# Editing a nanobody against a DUF4439 domain-containing protein

The target is a DUF4439 domain-containing protein from Nocardioidaceae.

Target sequence: MVDPSPTRRTLSRRTLVTGGLAVGAAATVLPGCSVDTPLRRDDSPRPRPLAPDVAVATTALAELRAARRAVAATTRRFPALRAALDPVGSMHRAHEASLVDAVPRGADPSTPVTPYAVPRRRPAALRALQQREQELHERLATLAARAQSGEFARLLASMGAGVQQRLATWPVS

Starting nanobody, numbered sequentially along the chain: QVQLVESGGGLVQAEGSLRLSCLVSGDLFSLLSMGWYRQAPGKQREFVARIYIIGYLEYADSVRGRFTISKDNSKKTLYLQMGSLQPEDTAVYYCRLGRYRGYWGQGTQVTVSS

Modelled complex:
């Protein structure tokens, strides 16, 4: 019978995982040379490279998780602020959910979390959160400008607008 | 409130093609990933394909190369183009909005005859 597979040089794989390769159909369905990944890998065809937007999404997700945690910690330290901060916390949870949805499973940054240190006095705690929200708004605007997908850029800009709206009505101790 | 309505299922011969549609009512269409799942008789519901809001496409190994997911934002519609259909693709196909917490459609039957 045959040939000791000539070795690797792609032996008789005309029939080779043919099926897989013959999925040249894949190439037929998605024009664009997406990739020469190994057959056993995840080689889904992609209409366009989105590596930058995965990075943008994972960065935004980490920022929103930090913001949600800071609001939650401040509310635990000062329960009297719950009514004022709940809308901010709810916004961050909703934004986090959208970004968790947007990040491919293997890209979710599950890094250890450093606890947020809540200032000891309530007015200082509110000012510290306000400053963090201002910085978050600026970072979301920057991330929106970097996103390659227009739909994703609009999502990030909408999140930034929501943060800005809350800053405009920020609670006064 | 969000509703997902699938359509386009039916009976088709092996090696044939079929296109499923999922119309989404409500404002969440542009905010979450969308996908297709299927459930054959006696089996658990399984993932078929997903399109992420960042544009990334994901397919189950069993359909890669034969199925294509796409969407039309102006029509708020998700599509699944199914080609080279085989009897083992027979199932109820469900549209899903969102990956972890999300919404399901009612399903549409696809039957592939040999």

All structures and binding changes described here are computed predictions, not laboratory measurements.

1. In the binder, S30 in CDR1 grazes the target's E151, and Y56 in CDR2 rests against the target's P104. What does S30->T/Y56->R do to predicted affinity? It lowers it, and the starting design stays. The variant has no reliable pose, so its contacts cannot be read. Aromatic rings stack well on proline, and a flexible, charged arginine may be a poor substitute, but the two edits cannot be judged separately.

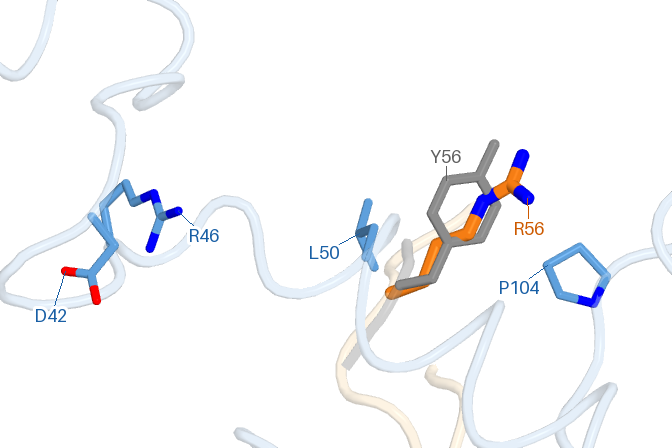
Y56->R near the target's D42, R46, L50 and P104, with the old side chain in gray, the new one in orange and target residues in blue. In every panel, a dashed line is a polar contact in that particular model; the description keeps to bonds found in a majority of the models.

2. The binder's Y100, in CDR3, packs against the target's V100. How does predicted binding shift, if at all, with Y100->D? It shifts upward, and the edit is carried forward. The aspartate forms a salt bridge with the target's R105. The pose moves, and the binder's I54 leaves the target's P104, while the binder's R99 loses its packing on the target's D101 and its hydrogen bond to that residue's backbone. The new charge pair seems to outweigh these losses.

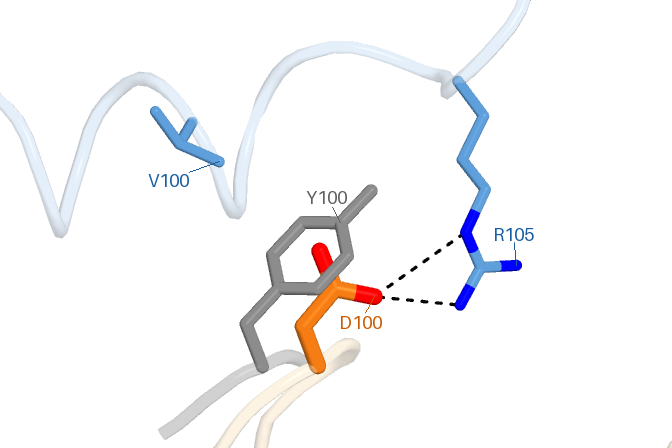
Y100->D with the target's V100 and R105.

3. The binder's R99, in CDR3, hydrogen-bonds to the backbone of the target's V100 and V103, and through its own backbone to the target's D101. It also lies against the target's R105, a like charge. What is the consequence of R99->S? Predicted binding is reduced, and the edit is dropped. Serine keeps the backbone bond to D101 and adds a side-chain bond to it, and in the shifted pose the binder's I54 regains the target's P104. However, the bonds to V100 and V103 are gone, probably because serine is too short to reach them.

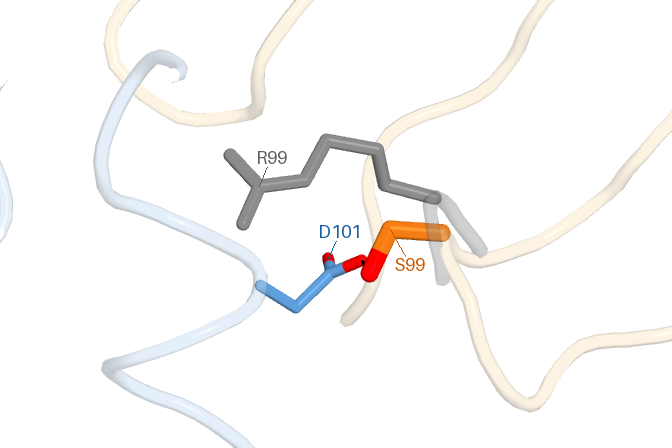
R99->S with the target's D101, the old binder laid onto the new pose.

4. The binder's S33, in CDR1, hydrogen-bonds to the target's D101 through both backbone and side chain. Is the S33->Y variant predicted to bind better than the best design so far? No, it is predicted to be far poorer and is set aside. No dependable pose emerges. Tyrosine also has a hydroxyl, but carries it at the end of a bulky ring, which probably cannot fit where serine meets the aspartate.

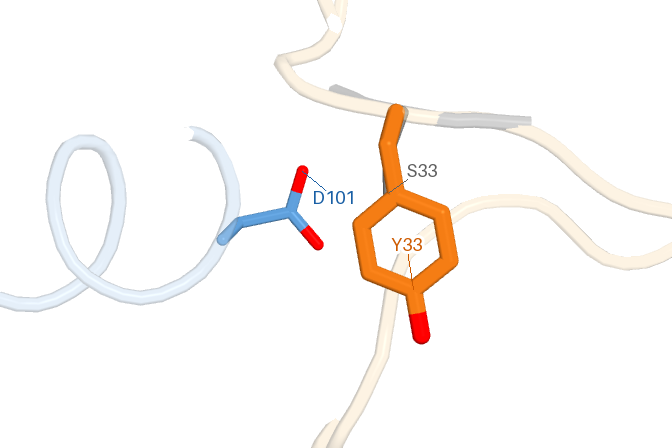
S33->Y with the target's D101, the variant laid onto the earlier design's pose.

5. The binder's Y52, in CDR2, lies across the target's A102, V103 and P104. What does Y52->M do to predicted affinity? It lowers it, so tyrosine stays. The binder adopts a different pose, in which methionine touches A102 and P104 but not V103. A broad, rigid ring probably covers this nonpolar stretch better than a narrow, flexible chain.

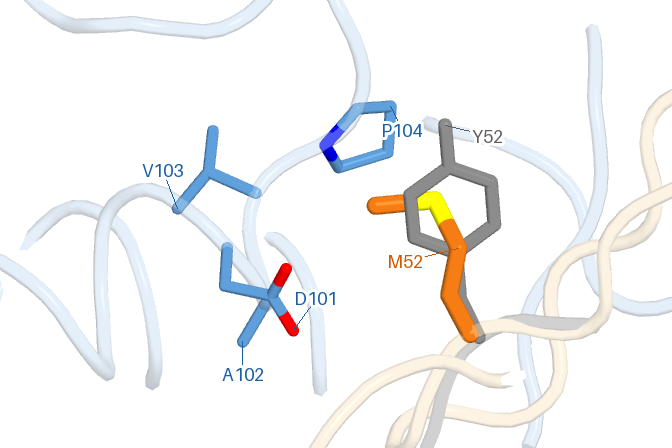
Y52->M with the target's D101, A102, V103 and P104, the old binder laid onto the new pose.

6. The binder's S30 makes only glancing contact with the target's E151. Does predicted binding shift with S30->A? It does not, and the edit is not kept. The pose moves somewhat, and alanine brushes E151 much as serine does. The hydroxyl appears to contribute little in this design.

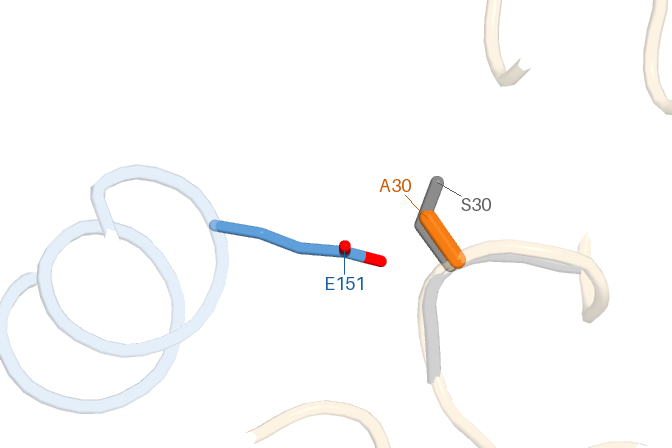
S30->A with the target's E151, the old binder laid onto the new pose.

7. The binder's L32, in CDR1, packs on the target's D101, which the binder's G98 in CDR3 just brushes. What follows from L32->G/G98->D? Predicted binding is greatly reduced, and neither edit is kept. The variant cannot be placed with confidence. An aspartate at 98 could repel D101, and a glycine at 32 could loosen CDR1, but this pair does not show which matters.

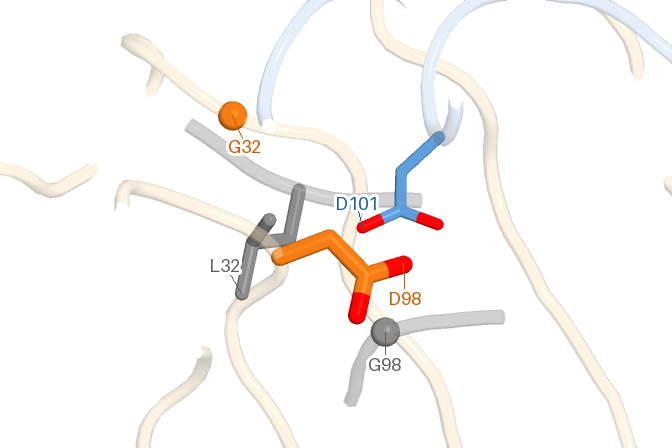
L32->G/G98->D with the target's D101.

8. The binder's L57, in CDR2, has no stable contact with the target in the best design so far. Does L57->F make a better predicted binder? No, the two are on par, and leucine stays. The pose shifts, but phenylalanine finds no lasting partner either. Extra nonpolar surface presumably gains nothing without something to pack against.

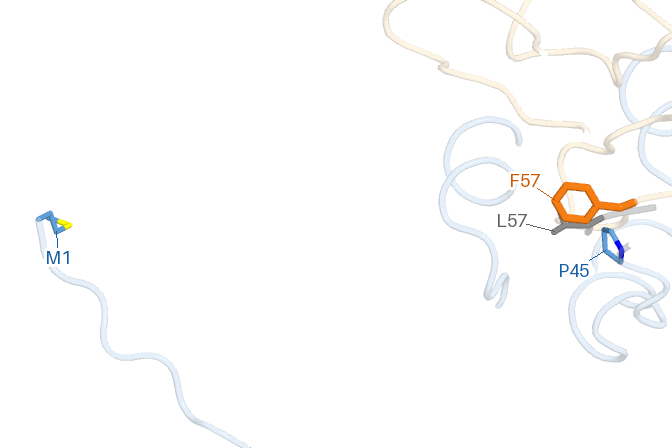
L57->F with the target's M1 and P45.

9. The binder's S33 holds the target's D101 by backbone and side-chain hydrogen bonds. What does S33->R do to predicted affinity? It lowers it sharply, and the edit is rejected. There is no trustworthy pose. Arginine beside an aspartate might seem to promise a salt bridge, but it fares as badly as tyrosine, which suggests that this position needs a small side chain more than a complementary charge.

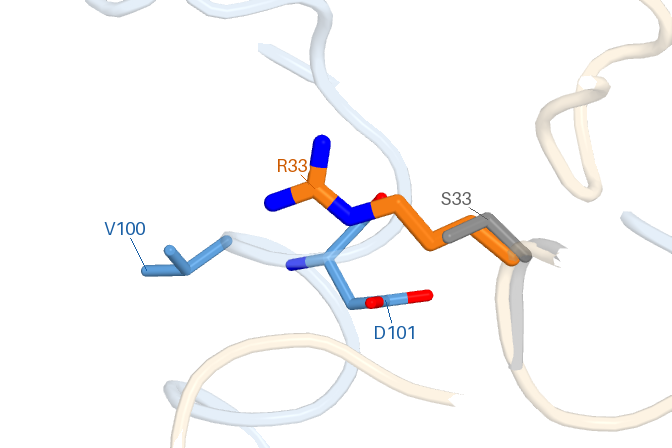
S33->R with the target's V100 and D101, the variant laid onto the earlier design's pose.

10. The binder's R99 bonds to the backbone of the target's V100 and V103 while sitting close to the target's positive R105. Which way, if any, does predicted binding move with R99->E? It moves downward, and the edit is dropped. In a shifted pose, glutamate forms salt bridges with the target's R9 and R105 and keeps its backbone bond to the target's D101. But it cannot donate hydrogen bonds to V100 and V103, it brings a negative charge near D101, and the binder's D100 loses its own bridge to R105. The new salt bridges apparently cost more than they bring.

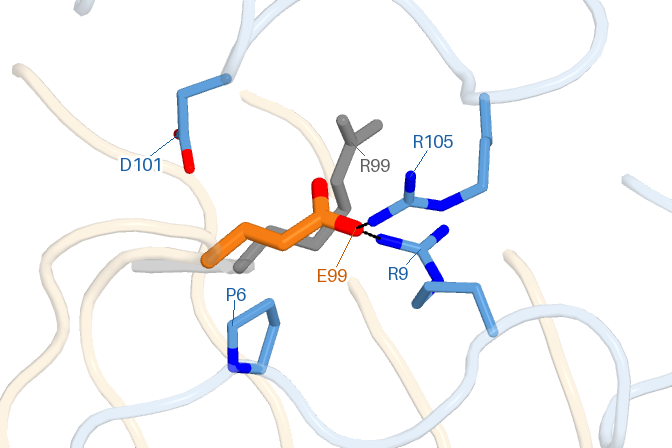
R99->E with the target's P6, R9, D101 and R105, the old binder laid onto the new pose.

11. The binder's L31, in CDR1, skims the target's L155, while its L57 has no steady partner. What is the consequence of L31->M/L57->T? Predicted binding is unaltered, and neither edit is kept. With a shift in pose, methionine skims the target's S98 instead, and threonine makes no lasting contact. Both positions seem peripheral to the interface.

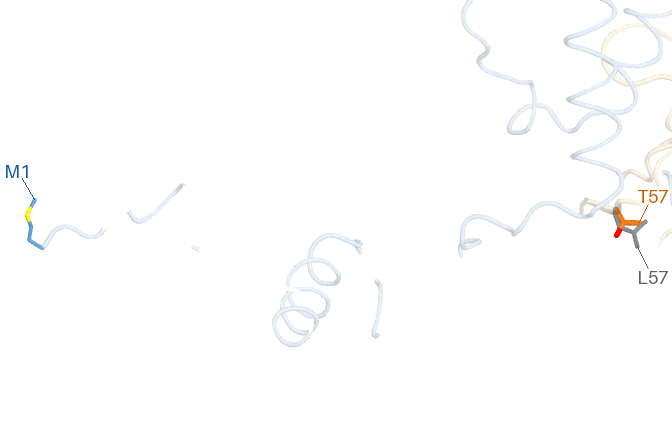
L57->T with the target's M1.

12. The binder's Y59, in CDR2, makes no consistent contact with the target. Is the Y59->D variant predicted to beat the best design so far? No, they are level, and tyrosine stays. The aspartate grazes the target's R46 without forming a salt bridge. The pose shifts and the binder's Y52 loses the target's V103, so that contact alone may not explain the predicted drop with Y52->M.

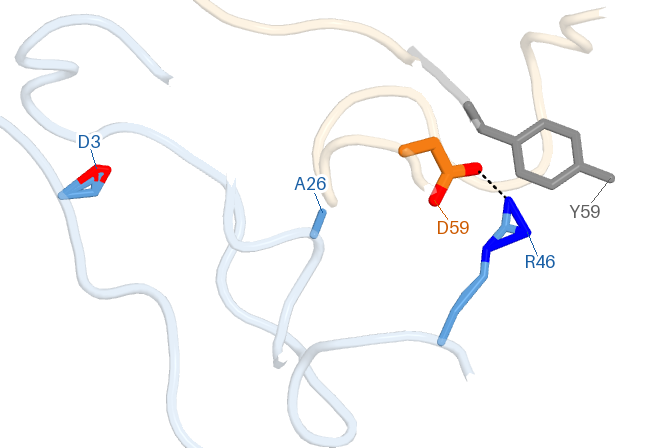
Y59->D with the target's D3, A26 and R46.

13. The binder's R99 reaches the backbone of the target's V100 and V103, bonds to the target's D101 through its own backbone, and packs on the target's R105. What does R99->K do to predicted affinity? It raises it, and the edit joins Y100->D in the best design so far. In a different pose, lysine retains all these contacts, still close to the like charge of R105, and also packs on D101. Taken with serine and glutamate, this suggests that the site wants a long, positive hydrogen-bond donor, and that lysine's smaller tip fits better than arginine's.

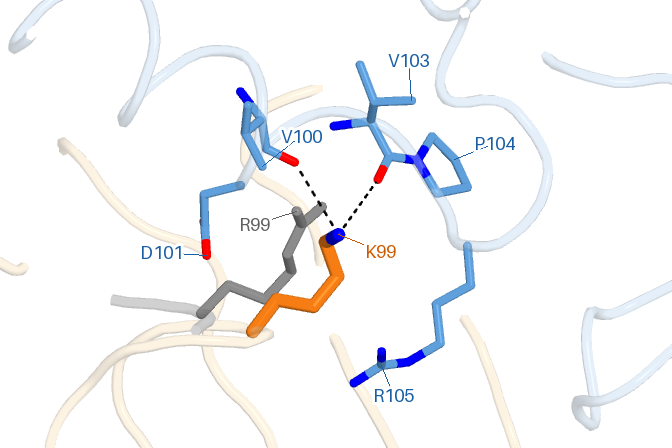
R99->K with the target's V100, D101, V103, P104 and R105.

14. The binder's Y56 rests on the target's P104, and its K99 engages the target's V100, D101, V103 and R105. How does predicted binding respond to Y56->N/K99->T? It falls steeply, and both edits are discarded. No pose is reliable. Threonine lacks lysine's reach and charge, and asparagine lacks a ring to lay on proline, so either or both could be responsible.

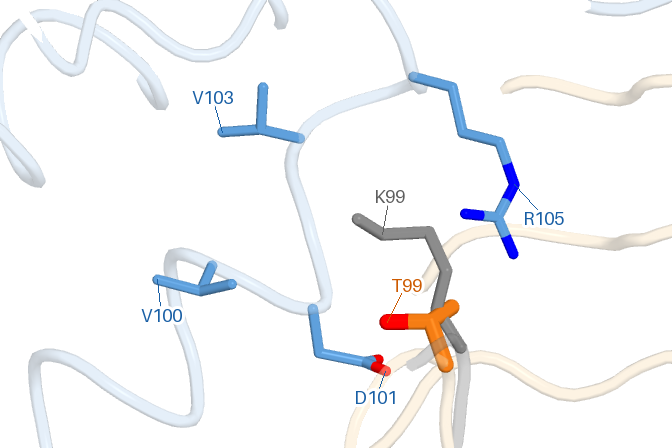
K99->T with the target's V100, D101, V103 and R105, the variant laid onto the earlier design's pose.

15. The binder's I54, in CDR2, packs against the target's D53, V54, P104 and F152. What comes of I54->T? Predicted binding is essentially unchanged, so isoleucine stays. In a different pose, threonine keeps D53 and F152 but loses V54 and P104. A small, partly polar side chain beside the aspartate may make up for the lost packing.

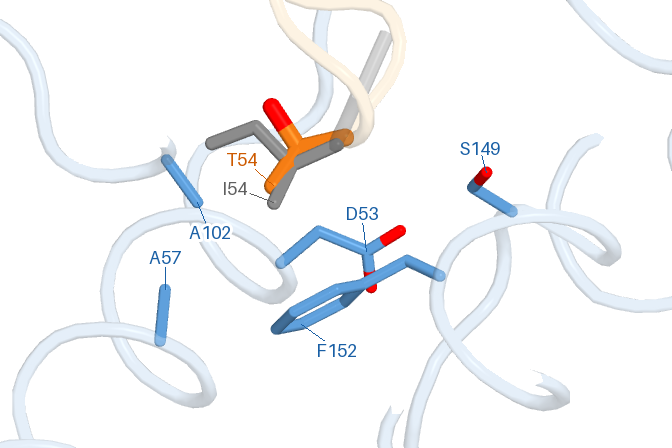
I54->T with the target's D53, A57, A102, S149 and F152, the old binder laid onto the new pose.

16. The binder's L32 packs on the target's D101. Its I53, in CDR2, sits against the target's A102, E151 and L155, with a backbone hydrogen bond to the target's S149. Is L32->K/I53->W predicted to improve on the best design so far? No, it is predicted to be much poorer and is not kept. The pose changes, and lysine only grazes D101. Tryptophan packs on the target's S98, L99, D101, A102, F152 and L155 and bonds to the backbone of S98, but the E151 and S149 contacts are lost. The large ring may push CDR2 out of place despite its wider contact, although the edits are not separated here.

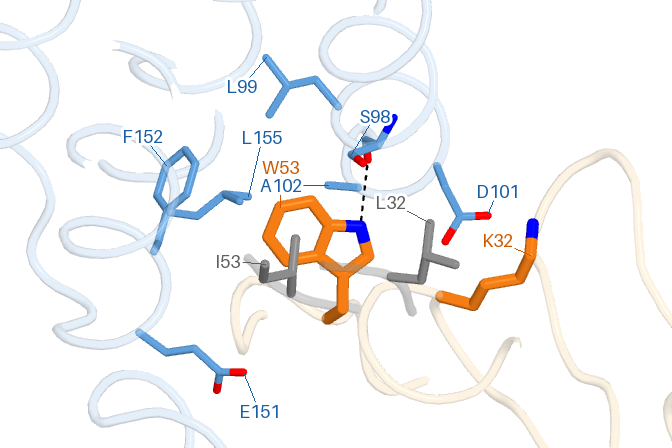
L32->K/I53->W with the target's S98, L99, D101, A102, E151, F152 and L155.

17. The binder's L32 lies against the target's D101, and its I54 against the target's D53, V54, P104 and F152. What does L32->K/I54->T do to predicted affinity? It raises it, and both edits are carried forward. In a different pose, threonine packs on D53 and F152, while lysine only brushes D101. Since I54->T alone makes no clear difference, L32->K appears to help, at least alongside threonine. The contacts do not explain why, though longer-range attraction to D101 is possible. This also makes tryptophan the likelier cause of the previous variant's predicted loss.

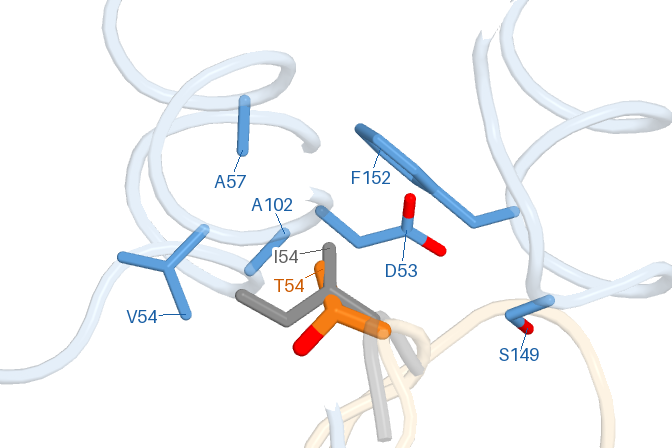
I54->T with the target's D53, V54, A57, A102, S149 and F152, the old binder laid onto the new pose.

The best design overall carries L32->K/I54->T/R99->K/Y100->D. It is predicted to bind far better than the starting nanobody, and its interface is modelled with confidence.

Final sequence: QVQLVESGGGLVQAEGSLRLSCLVSGDLFSLKSMGWYRQAPGKQREFVARIYITGYLEYADSVRGRFTISKDNSKKTLYLQMGSLQPEDTAVYYCRLGKDRGYWGQGTQVTVSS

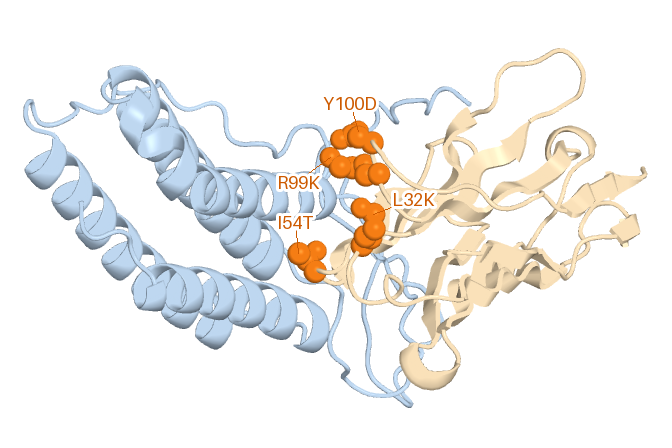
The final complex, with the target in pale blue, the binder in pale orange and the side chains that differ from the start as orange spheres.

The predictions favor a binder that grips the target from V100 to R105, where a helix runs into a loop. At binder position 33, they favor a small serine that hydrogen-bonds to the target's D101. Position 99 does best with a long, positive donor, preferably lysine, that reaches the backbone of the target's V100 and V103. Position 100 does well with an aspartate paired with the target's R105.

In CDR2, the modelled interface uses the binder's Y52 and Y56 to cover the target's P104, though Y56 is never edited alone. The binder's mid-sized, nonpolar I53 fits against the target's A102, E151, F152 and L155. Position 54 accepts isoleucine or threonine, and threonine there together with lysine at 32 is the favored combination. The target's E151 is held by a salt bridge from the binder's framework K71 and by hydrogen bonds from its N73 and S30, although alanine at 30 is tolerated in an earlier design.

The predictions argue against bulk at binder position 33 and probably at 53, against short or acidic side chains at 99, and against trading the ring at 52 for methionine. The edits tried at 31, 57 and 59, away from the core contacts, bring no predicted gain.